Computed substitutions in a minibinder against an HTH cro/C1-type domain-containing protein

The target is the HTH cro/C1-type domain-containing protein from *Synergistes jonesii*.

Target sequence: MENFGIRLARLRKEKRLRRSDLAEVIGIDTETIARYERGEREPKLSDALTLADMLGVSLDYLAKGDEAQNKGDYFDGKDNICVLTTDIENAVISADTAKESVSVPRALVGKIDVNTPPFSLKITDDSMSSFGVKRGGYLIINPAERVDDFDIILVAYKSKTAIKRFQKMPDGAVRLLSPDGGDIDIPKEYIDDRNVFRIIGKAVLFQYSETIKLDHTF

Starting minibinder sequence: SDDDEESERIRQRIIEAMREYIRENPNVSGLGEFLYDIFVNSDGNQAEIAEVLSNIFAQILRLYLEQNDEEDDPQRRMIIRIIGLLRKYYLRNQ

A model of the two together, with the target as the first chain:
């Protein structure tokens, strides 16, 4: 029967992680990881959560092993997607939205690839209502998805970020359609200049919740 | 103070590590640059922003480990370093 320390060491080795890798991520000494694996010390809850996340298992499985209700190698059909910003133009996250996440059906997120995890923007005004993107909802951005004509995208242009509708022009230029009706034409020469123009990702889902917060609190 | 100087030193190490990440991943989407911009542009709450960014990079690492299993991959080390610096910054300034 596998105890916690032996399970931790096995999972780490399966992911081909060194003890120093876990230690660096958590911000503790490598010897402390070794003590966990030898059963000489148990991690505090916050460290155990981080370990479980890195190892792709549930905290319950990390703690209980085969007695856990789920191993957590499963994706339960949903992903927790971090909320990054509420001031899209200036690429700023507000303190009010820090640590917020949204649960999204995995099938609706699309392709996921290394270095391109999906993320969410919290929509705080009605400026994008013509795109069907309303205040109080979450716009899910997937950087790994291919962008086609008329897709809604998050884009950086001349040091500003914005949600636009993408349009490929016959001459190889790109037109960005604003929710408020203004168009921006991006000359072909800028399209490959990442210092001027970058597509950050495709909007793949808008998840509006009318029940996020009630007017009355108990 | 010495604590403020150490926090600023860690902050500069984060900036350099993120710039290196962006340079070594030129064919990915603009996500790396976007995360960098969030880190350098956000007013106040730098510790909380660092925590959010560490969670995003932890997701990047998890996806990378699921799709690649090479132990000595420089990409894994680069991502691990960014996460560690961000968490060190967060914990120090919380």
């Amino acid at each position: 029967m596998e105890n916690f320390g032996i399970r931790l060491a096995r999972l780490r080795k399966e992911k081909r992680l060194r003890r120093s890798d876990l230690a660096e991520v958590i911000g503790i000494d490598t010897e402390t990881i070794a003590r966990y694996e030898r059963g000489e010390r148990e991690p505090k809850l916050s460290d155990a959560l981080t370990l479980a996340d890195m190892l792709g298992v549930s905290l319950d499985y990390l703690a209980k092993g085969d007695e856990a209700q789920n191993k957590g190698d499963y994706f339960d059909g949903k992903d927790n997607i971090c909320v990054l910003t509420t001031d899209i133009e200036n690429a700023v996250i507000s303190a009010d939205t820090a640590k917020e996440s949204v649960s999204v059906p995995r099938a609706l997120v699309g392709k996921i690839d290394v270095n391109t995890p999906p993320f969410s923007l919290k929509i705080t005004d009605d400026s994008m209502s013509s795109f069907g993107v309303k205040r109080g909802g979450y716009l899910i951005i997937n950087p790994a998805e291919r962008v086609d004509d008329f897709d809604i995208i998050l884009v950086a242009y001349k040091s500003k970020t914005a949600i636009k509708r993408f349009q490929k022009m016959p001459d190889g230029a790109v037109r960005l359609l604003s929710p408020d009706g203004g168009d921006i034409d991006i000359p072909k020469e800028y399209i490959d200049d990442r210092n001027v123009f970058r597509i950050i990702g495709k909007a793949v889902l808008f998840q509006y919740s009318e029940t996020i917060k009630l007017d009355h609190t108990f | 103070s010495d604590d403020d100087e150490e926090s600023e030193r860690i902050r500069q190490r984060i900036i350099e590590a993120m710039r290196e990440y962006i340079r070594e991943n030129p064919n990915v989407s603009g996500l790396g640059e976007f995360l960098y911009d969030i880190f350098v542009n956000s007013d106040g709450n730098q510790a909380e922003i660092a925590e959010v960014l560490s969670n995003i990079f932890a997701q990047i690492l998890r996806l990378y480990l699921e799709q690649n299993d090479e132990e000595d991959d420089p990409q894994r080390r680069m991502i691990i370093r960014i996460i560690g610096l961000l968490r060190k910054y967060y914990l120090r300034n919380q």

The structures and the rankings reported here are computed; none of them is a measured affinity.

1. The first variant carries L31I in helix 2 and I83F in helix 4. It ranks worse than the parent, here the starting design, which is retained. In the parent, L31 lies against T116, P117, F119 and P143 of the target, and I83 rests on the target's V25. The model does not place the variant reliably, so its new contacts cannot be read. Phenylalanine is larger than isoleucine and may crowd the space beside V25, but the pair cannot be separated.

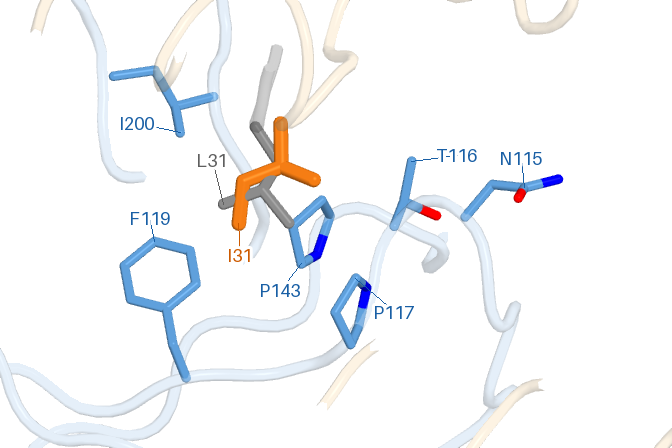
Close-up of L31I, with the old side chain in gray, the new one in orange and target residues N115, T116, P117, F119, P143 and I200 in blue. The close-ups each come from a single predicted structure, whose polar contacts are dashed; only those that persist from model to model count as bonds in the text.

2. The next variant combines N25L, in the loop before helix 2, with I56K in helix 3. It is predicted to bind far more weakly, and the parent stands. Binder N25 hydrogen-bonds to the target's N115, while I56 packs against C82 and L84. No trustworthy arrangement emerges for L25 or K56. A likely reason is that lysine brings a positive charge to a largely nonpolar patch, although the loss of N25 may also contribute.

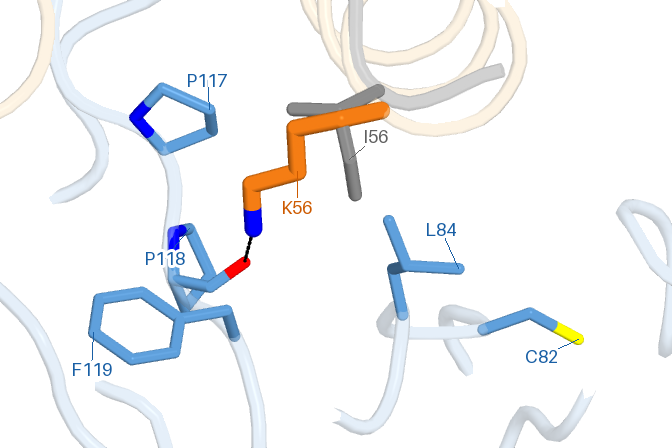
Close-up of I56K with target residues C82, L84, P117, P118 and F119.

3. Here the substitutions are I38Y in helix 2 and R87L in helix 4. The variant ranks far worse, and neither is carried forward. I38 of the parent sits on the target's L84, A91 and I93; R87 packs on V25 and its side chain hydrogen-bonds to that residue's backbone. The variant's own contacts remain unresolved. Leucine has no polar side-chain group with which to replace the hydrogen bond from R87, which may account for part of the drop.

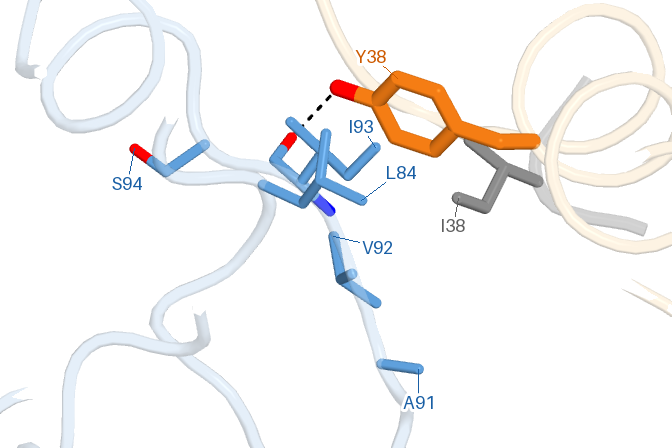
Close-up of I38Y with target residues L84, A91, V92, I93 and S94.

4. This variant joins G30S, near the start of helix 2, to E51R in helix 3. It is predicted to strengthen binding, and both substitutions enter the parent. G30 pairs backbone to backbone with the target's I199; S30 instead hydrogen-bonds to R194. E51 gives up a salt bridge with K99, and R51 makes only slight contact with A98 and K99. Elsewhere, binder R62 gains a hydrogen bond to the backbone of M54, and R76 now packs on R18. Serine's polar side chain plausibly helps beside R194, but the gain belongs to the pair.

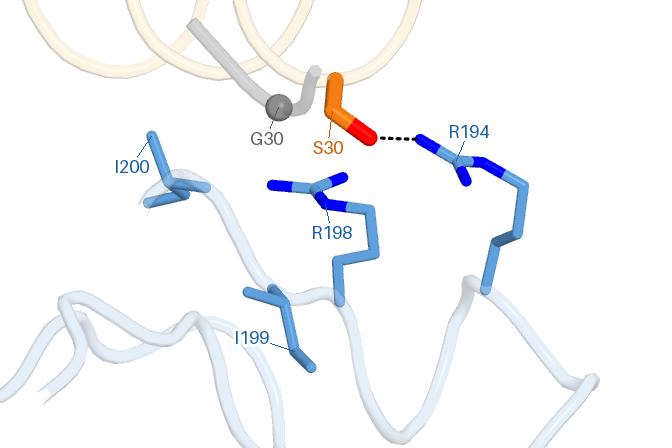
Close-up of G30S with target residues R194, R198, I199 and I200.

5. D43K, in the loop between helices 2 and 3, is now paired with L65E in helix 3. The variant is computed to be far less favorable, so the parent is unchanged. Neither D43 nor K43 holds a steady contact with the target. L65 packs on the target's R16 and L17, and its backbone hydrogen-bonds to R16; E65 forms a salt bridge with K15 instead. The binder also shifts, and R62 loses its hydrogen bonds to the backbones of D53 and M54. The new charge pair apparently does not repay the loss of leucine's nonpolar contact.

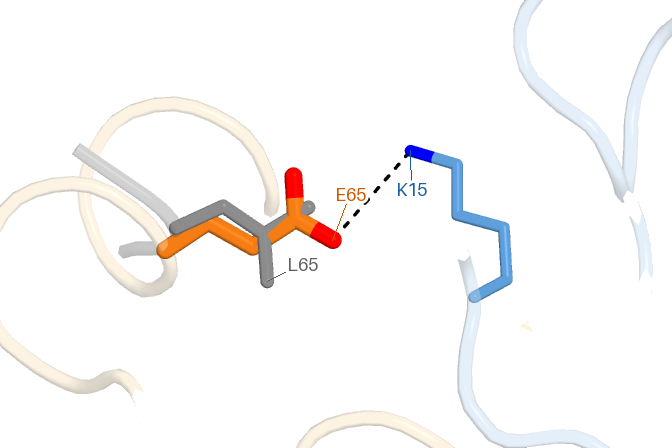
Close-up of L65E, the old binder laid onto the new pose, with target residue K15.

6. Position 65 changes again, this time as L65W, together with R76D in helix 4. Binding is predicted to be far weaker, and the parent is kept. L65 has the contacts just described. R76 forms a salt bridge with the target's D21, hydrogen-bonds to the backbone of R16 and packs on R18 despite their like charges. The variant has no dependable pose. Aspartate at 76 would reverse the charge facing D21, a probable cost, though tryptophan's bulk at 65 may matter too.

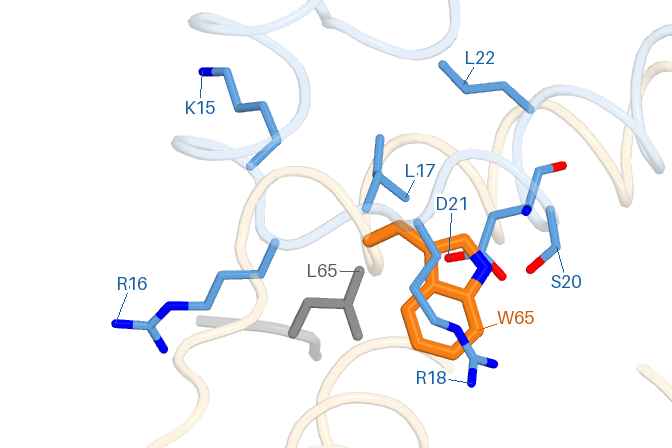
Close-up of L65W, the variant laid onto the earlier design's pose, with target residues K15, R16, L17, R18, S20, D21 and L22.

7. The substitutions in this variant are S29E, at the start of helix 2, and N55R in helix 3. It ranks far better, and both join the parent. S29 lies at the edge of the target's R194, whereas E29 packs on it and forms a salt bridge. N55 has only marginal contact with D53 and L84; R55 packs on D53 and C82, and bonds to E100 through both a salt bridge and a hydrogen bond to its backbone. In exchange, binder E33 loses its salt bridges with R194 and R198. Two new pairs of opposite charge offer a reasonable explanation, without showing which matters more.

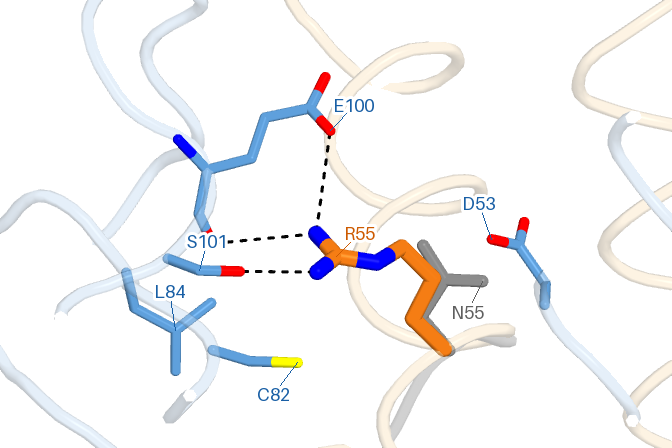
Close-up of N55R with target residues D53, C82, L84, E100 and S101.

8. Q67S in helix 3 accompanies R76E in helix 4. This variant falls far below the parent, which remains in place. Q67 only grazes the target's V114, while R76 keeps its salt bridge with D21 and its contacts with R16 and R18. No new contacts can be assigned with confidence. Glutamate, like the aspartate tried earlier at 76, would set a negative charge near D21, which may explain much of the loss.

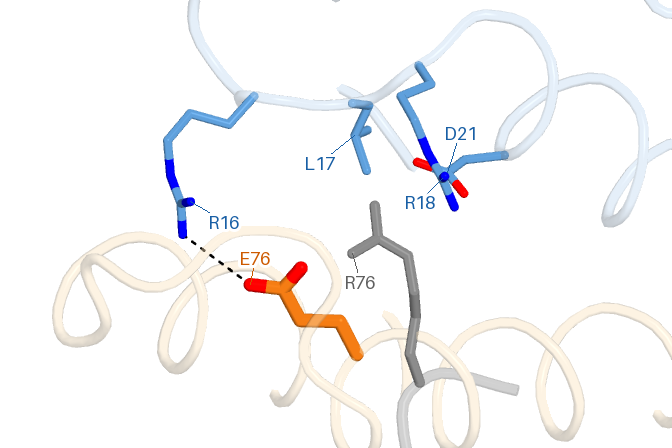
Close-up of R76E with target residues R16, L17, R18 and D21.

9. I38Y returns, now with R62N in helix 3. The variant is predicted to bind far more weakly, and the parent is retained. I38 packs on the target's L84 and I93, but Y38 finds no lasting contact. R62 packs on K15 and L55, hydrogen-bonds to the backbones of D53 and M54, and forms a salt bridge with D73; N62 merely brushes K15. The whole binder adopts a different pose. Asparagine is shorter than arginine and uncharged, so it cannot replace the salt bridge, one probable part of the loss.

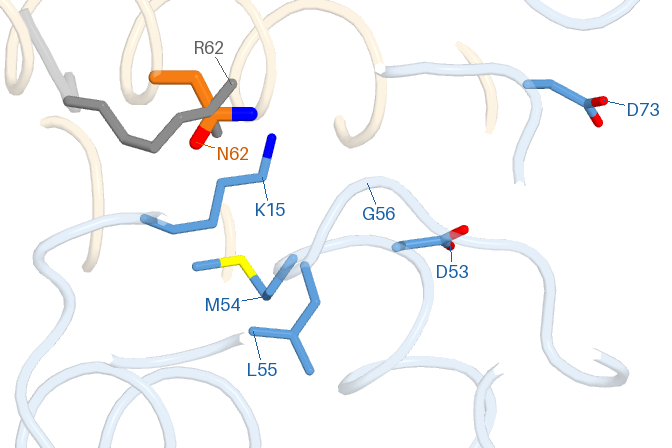
Close-up of R62N with target residues K15, D53, M54, L55, G56 and D73.

10. Two helix 3 positions change together in A58F and I60L. The result ranks far worse, leaving the parent as it was. A58 packs on the target's M54, and F58 reaches both D53 and M54. I60 packs on N115 and P117, of which L60 keeps only P117. Binder F34 loses its contacts with L84 and I93, while E33 regains salt bridges with R194 and R198. These mixed changes do not explain so large a drop.

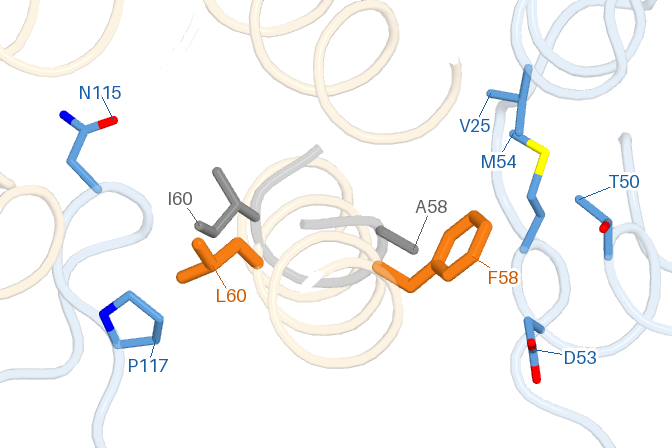
Close-up of A58F and I60L with target residues V25, T50, D53, M54, N115 and P117.

11. This variant has D69E, in the loop between helices 3 and 4, and I80N in helix 4. It is computed to be far less favorable than the parent, which carries on. D69 has slight contact with the target's R16, and I80 packs on D21 and E24. The new side chains cannot be placed reliably. Asparagine is polar where isoleucine is not, and may pack less well there, but these modest contacts do not fully account for the loss.

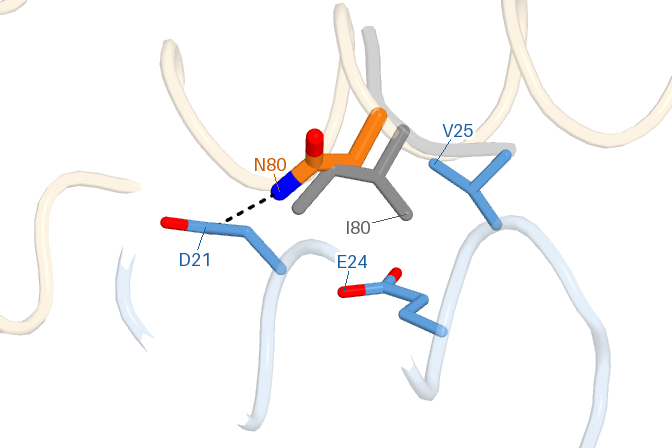
Close-up of I80N with target residues D21, E24 and V25.

12. I38L in helix 2 is combined with I56F in helix 3. The variant is predicted to bind more tightly, and both substitutions are carried forward. L38 keeps contact with the target's L84 and adds T85 and A91, losing I93. I56 packs on C82 alone, whereas F56 covers C82, L84, P117 and F119. Binder F34 again gives up L84 and I93, but V52 gains L84. The larger nonpolar surface of phenylalanine suits this patch and probably contributes, though I38L may share in the gain.

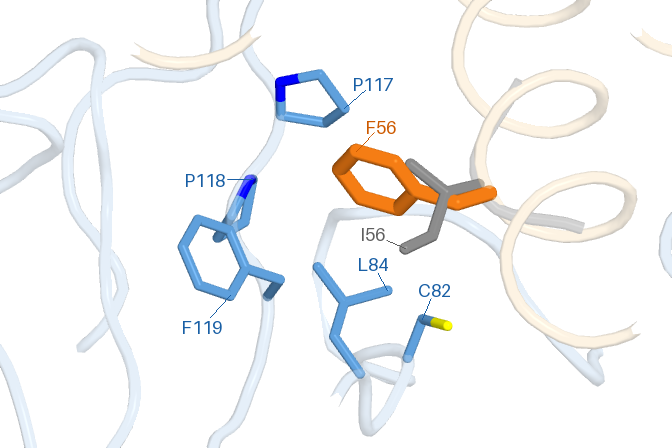
Close-up of I56F with target residues C82, L84, P117, P118 and F119.

13. L35H in helix 2 is tried with L61R in helix 3. It ranks far worse, and the parent does not change. L35 has only light contact with the target's L84, while L61 packs on L17. The model gives no settled position for H35 or R61. Arginine puts a charge where a nonpolar side chain met leucine, a likely but unisolated cause.

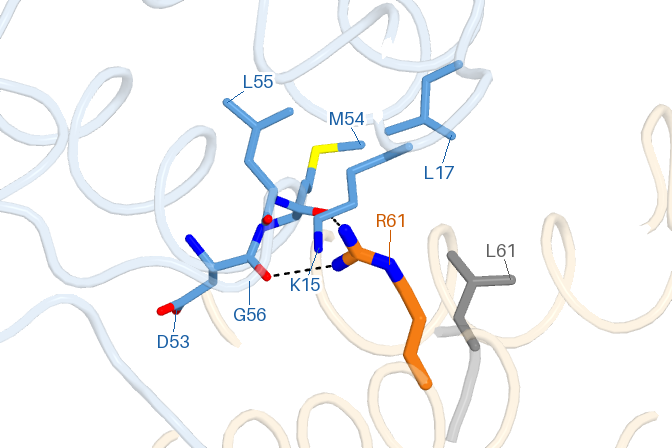
Close-up of L61R with target residues K15, L17, D53, M54, L55 and G56.

14. The substitutions are S30K in helix 2 and I83L in helix 4. Binding is predicted to weaken greatly, so serine and isoleucine stay. S30 hydrogen-bonds to the backbone of the target's I199; K30 packs on I200 instead. L83 retains the contacts of I83 with V25 and M54. Meanwhile, F56 loses P117 and V52 loses L84. Lysine adds positive charge to a region containing R194 and R198, which may be unfavorable.

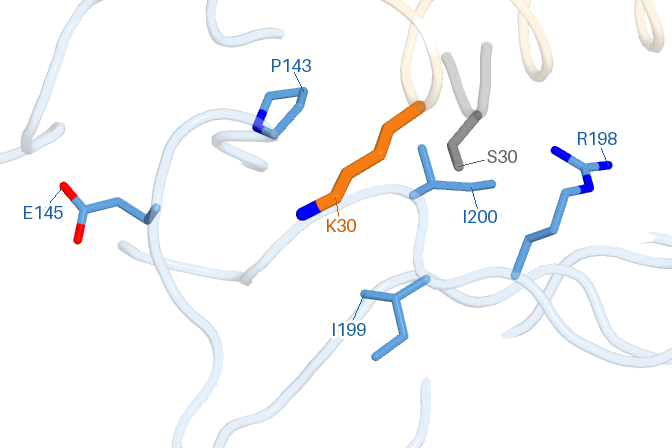
Close-up of S30K with target residues P143, E145, R198, I199 and I200.

15. F34D in helix 2 is paired with Q59F in helix 3. The variant ranks worse, and the parent is kept. F34 packs on the target's F119, L154, T161 and I200, while Q59 hydrogen-bonds to the backbone of G77. Neither D34 nor F59 keeps a steady contact, and the binder shifts, with E29 no longer packing on R194. A charged aspartate is poorly suited to the mainly nonpolar surroundings of F34, a plausible reason for the decline.

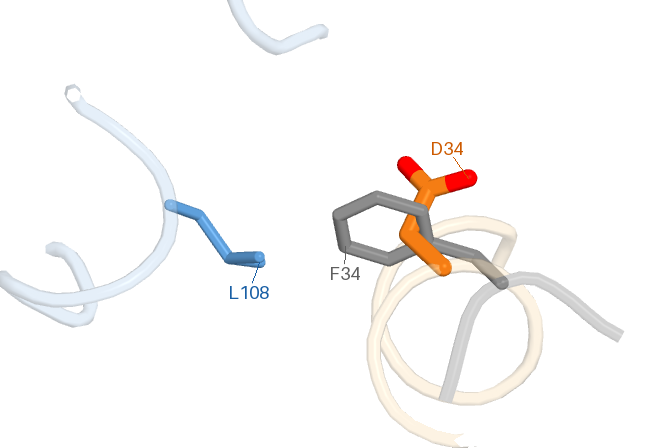
Close-up of F34D, the old binder laid onto the new pose, with target residue L108.

The best design overall is the variant of paragraph 12. It carries S29E, G30S, I38L, E51R, N55R and I56F, and is predicted to bind far more tightly than the starting design.

Final minibinder sequence: SDDDEESERIRQRIIEAMREYIRENPNVESLGEFLYDLFVNSDGNQAEIARVLSRFFAQILRLYLEQNDEEDDPQRRMIIRIIGLLRKYYLRNQ

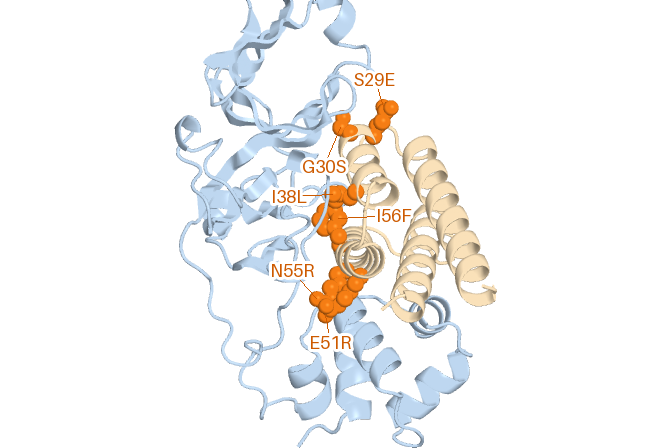
The whole final complex, with the target in pale blue, the binder in pale orange and the side chains that differ from the start as orange spheres.

The predictions favor a binder that matches nonpolar side chains to the target's nonpolar patches and opposite charges to its charged rim. Around L84, P117 and F119, that means leucine at 38, phenylalanine at 56 and an aromatic residue at 34; tyrosine at 38, lysine at 56 and aspartate at 34 all occur in losing variants. Leucine at 65 serves R16 and L17 better than glutamate or tryptophan appears to. Glutamate at 29 suits R194, and D37 pairs with R198, while a small polar serine at 30 looks safer than lysine. On helix 4, arginine at 76 answers D21, and arginine at 87 reaches D47 and T50; acidic residues at 76 are best avoided. Arginine at 55 appears useful, though its partner moves from E100 to Y74 in the final model. The value of arginine at 51 is unclear. Because every variant changes two positions, these preferences remain inferences, strongest where a position fails with different partners, as 38, 65 and 76 do.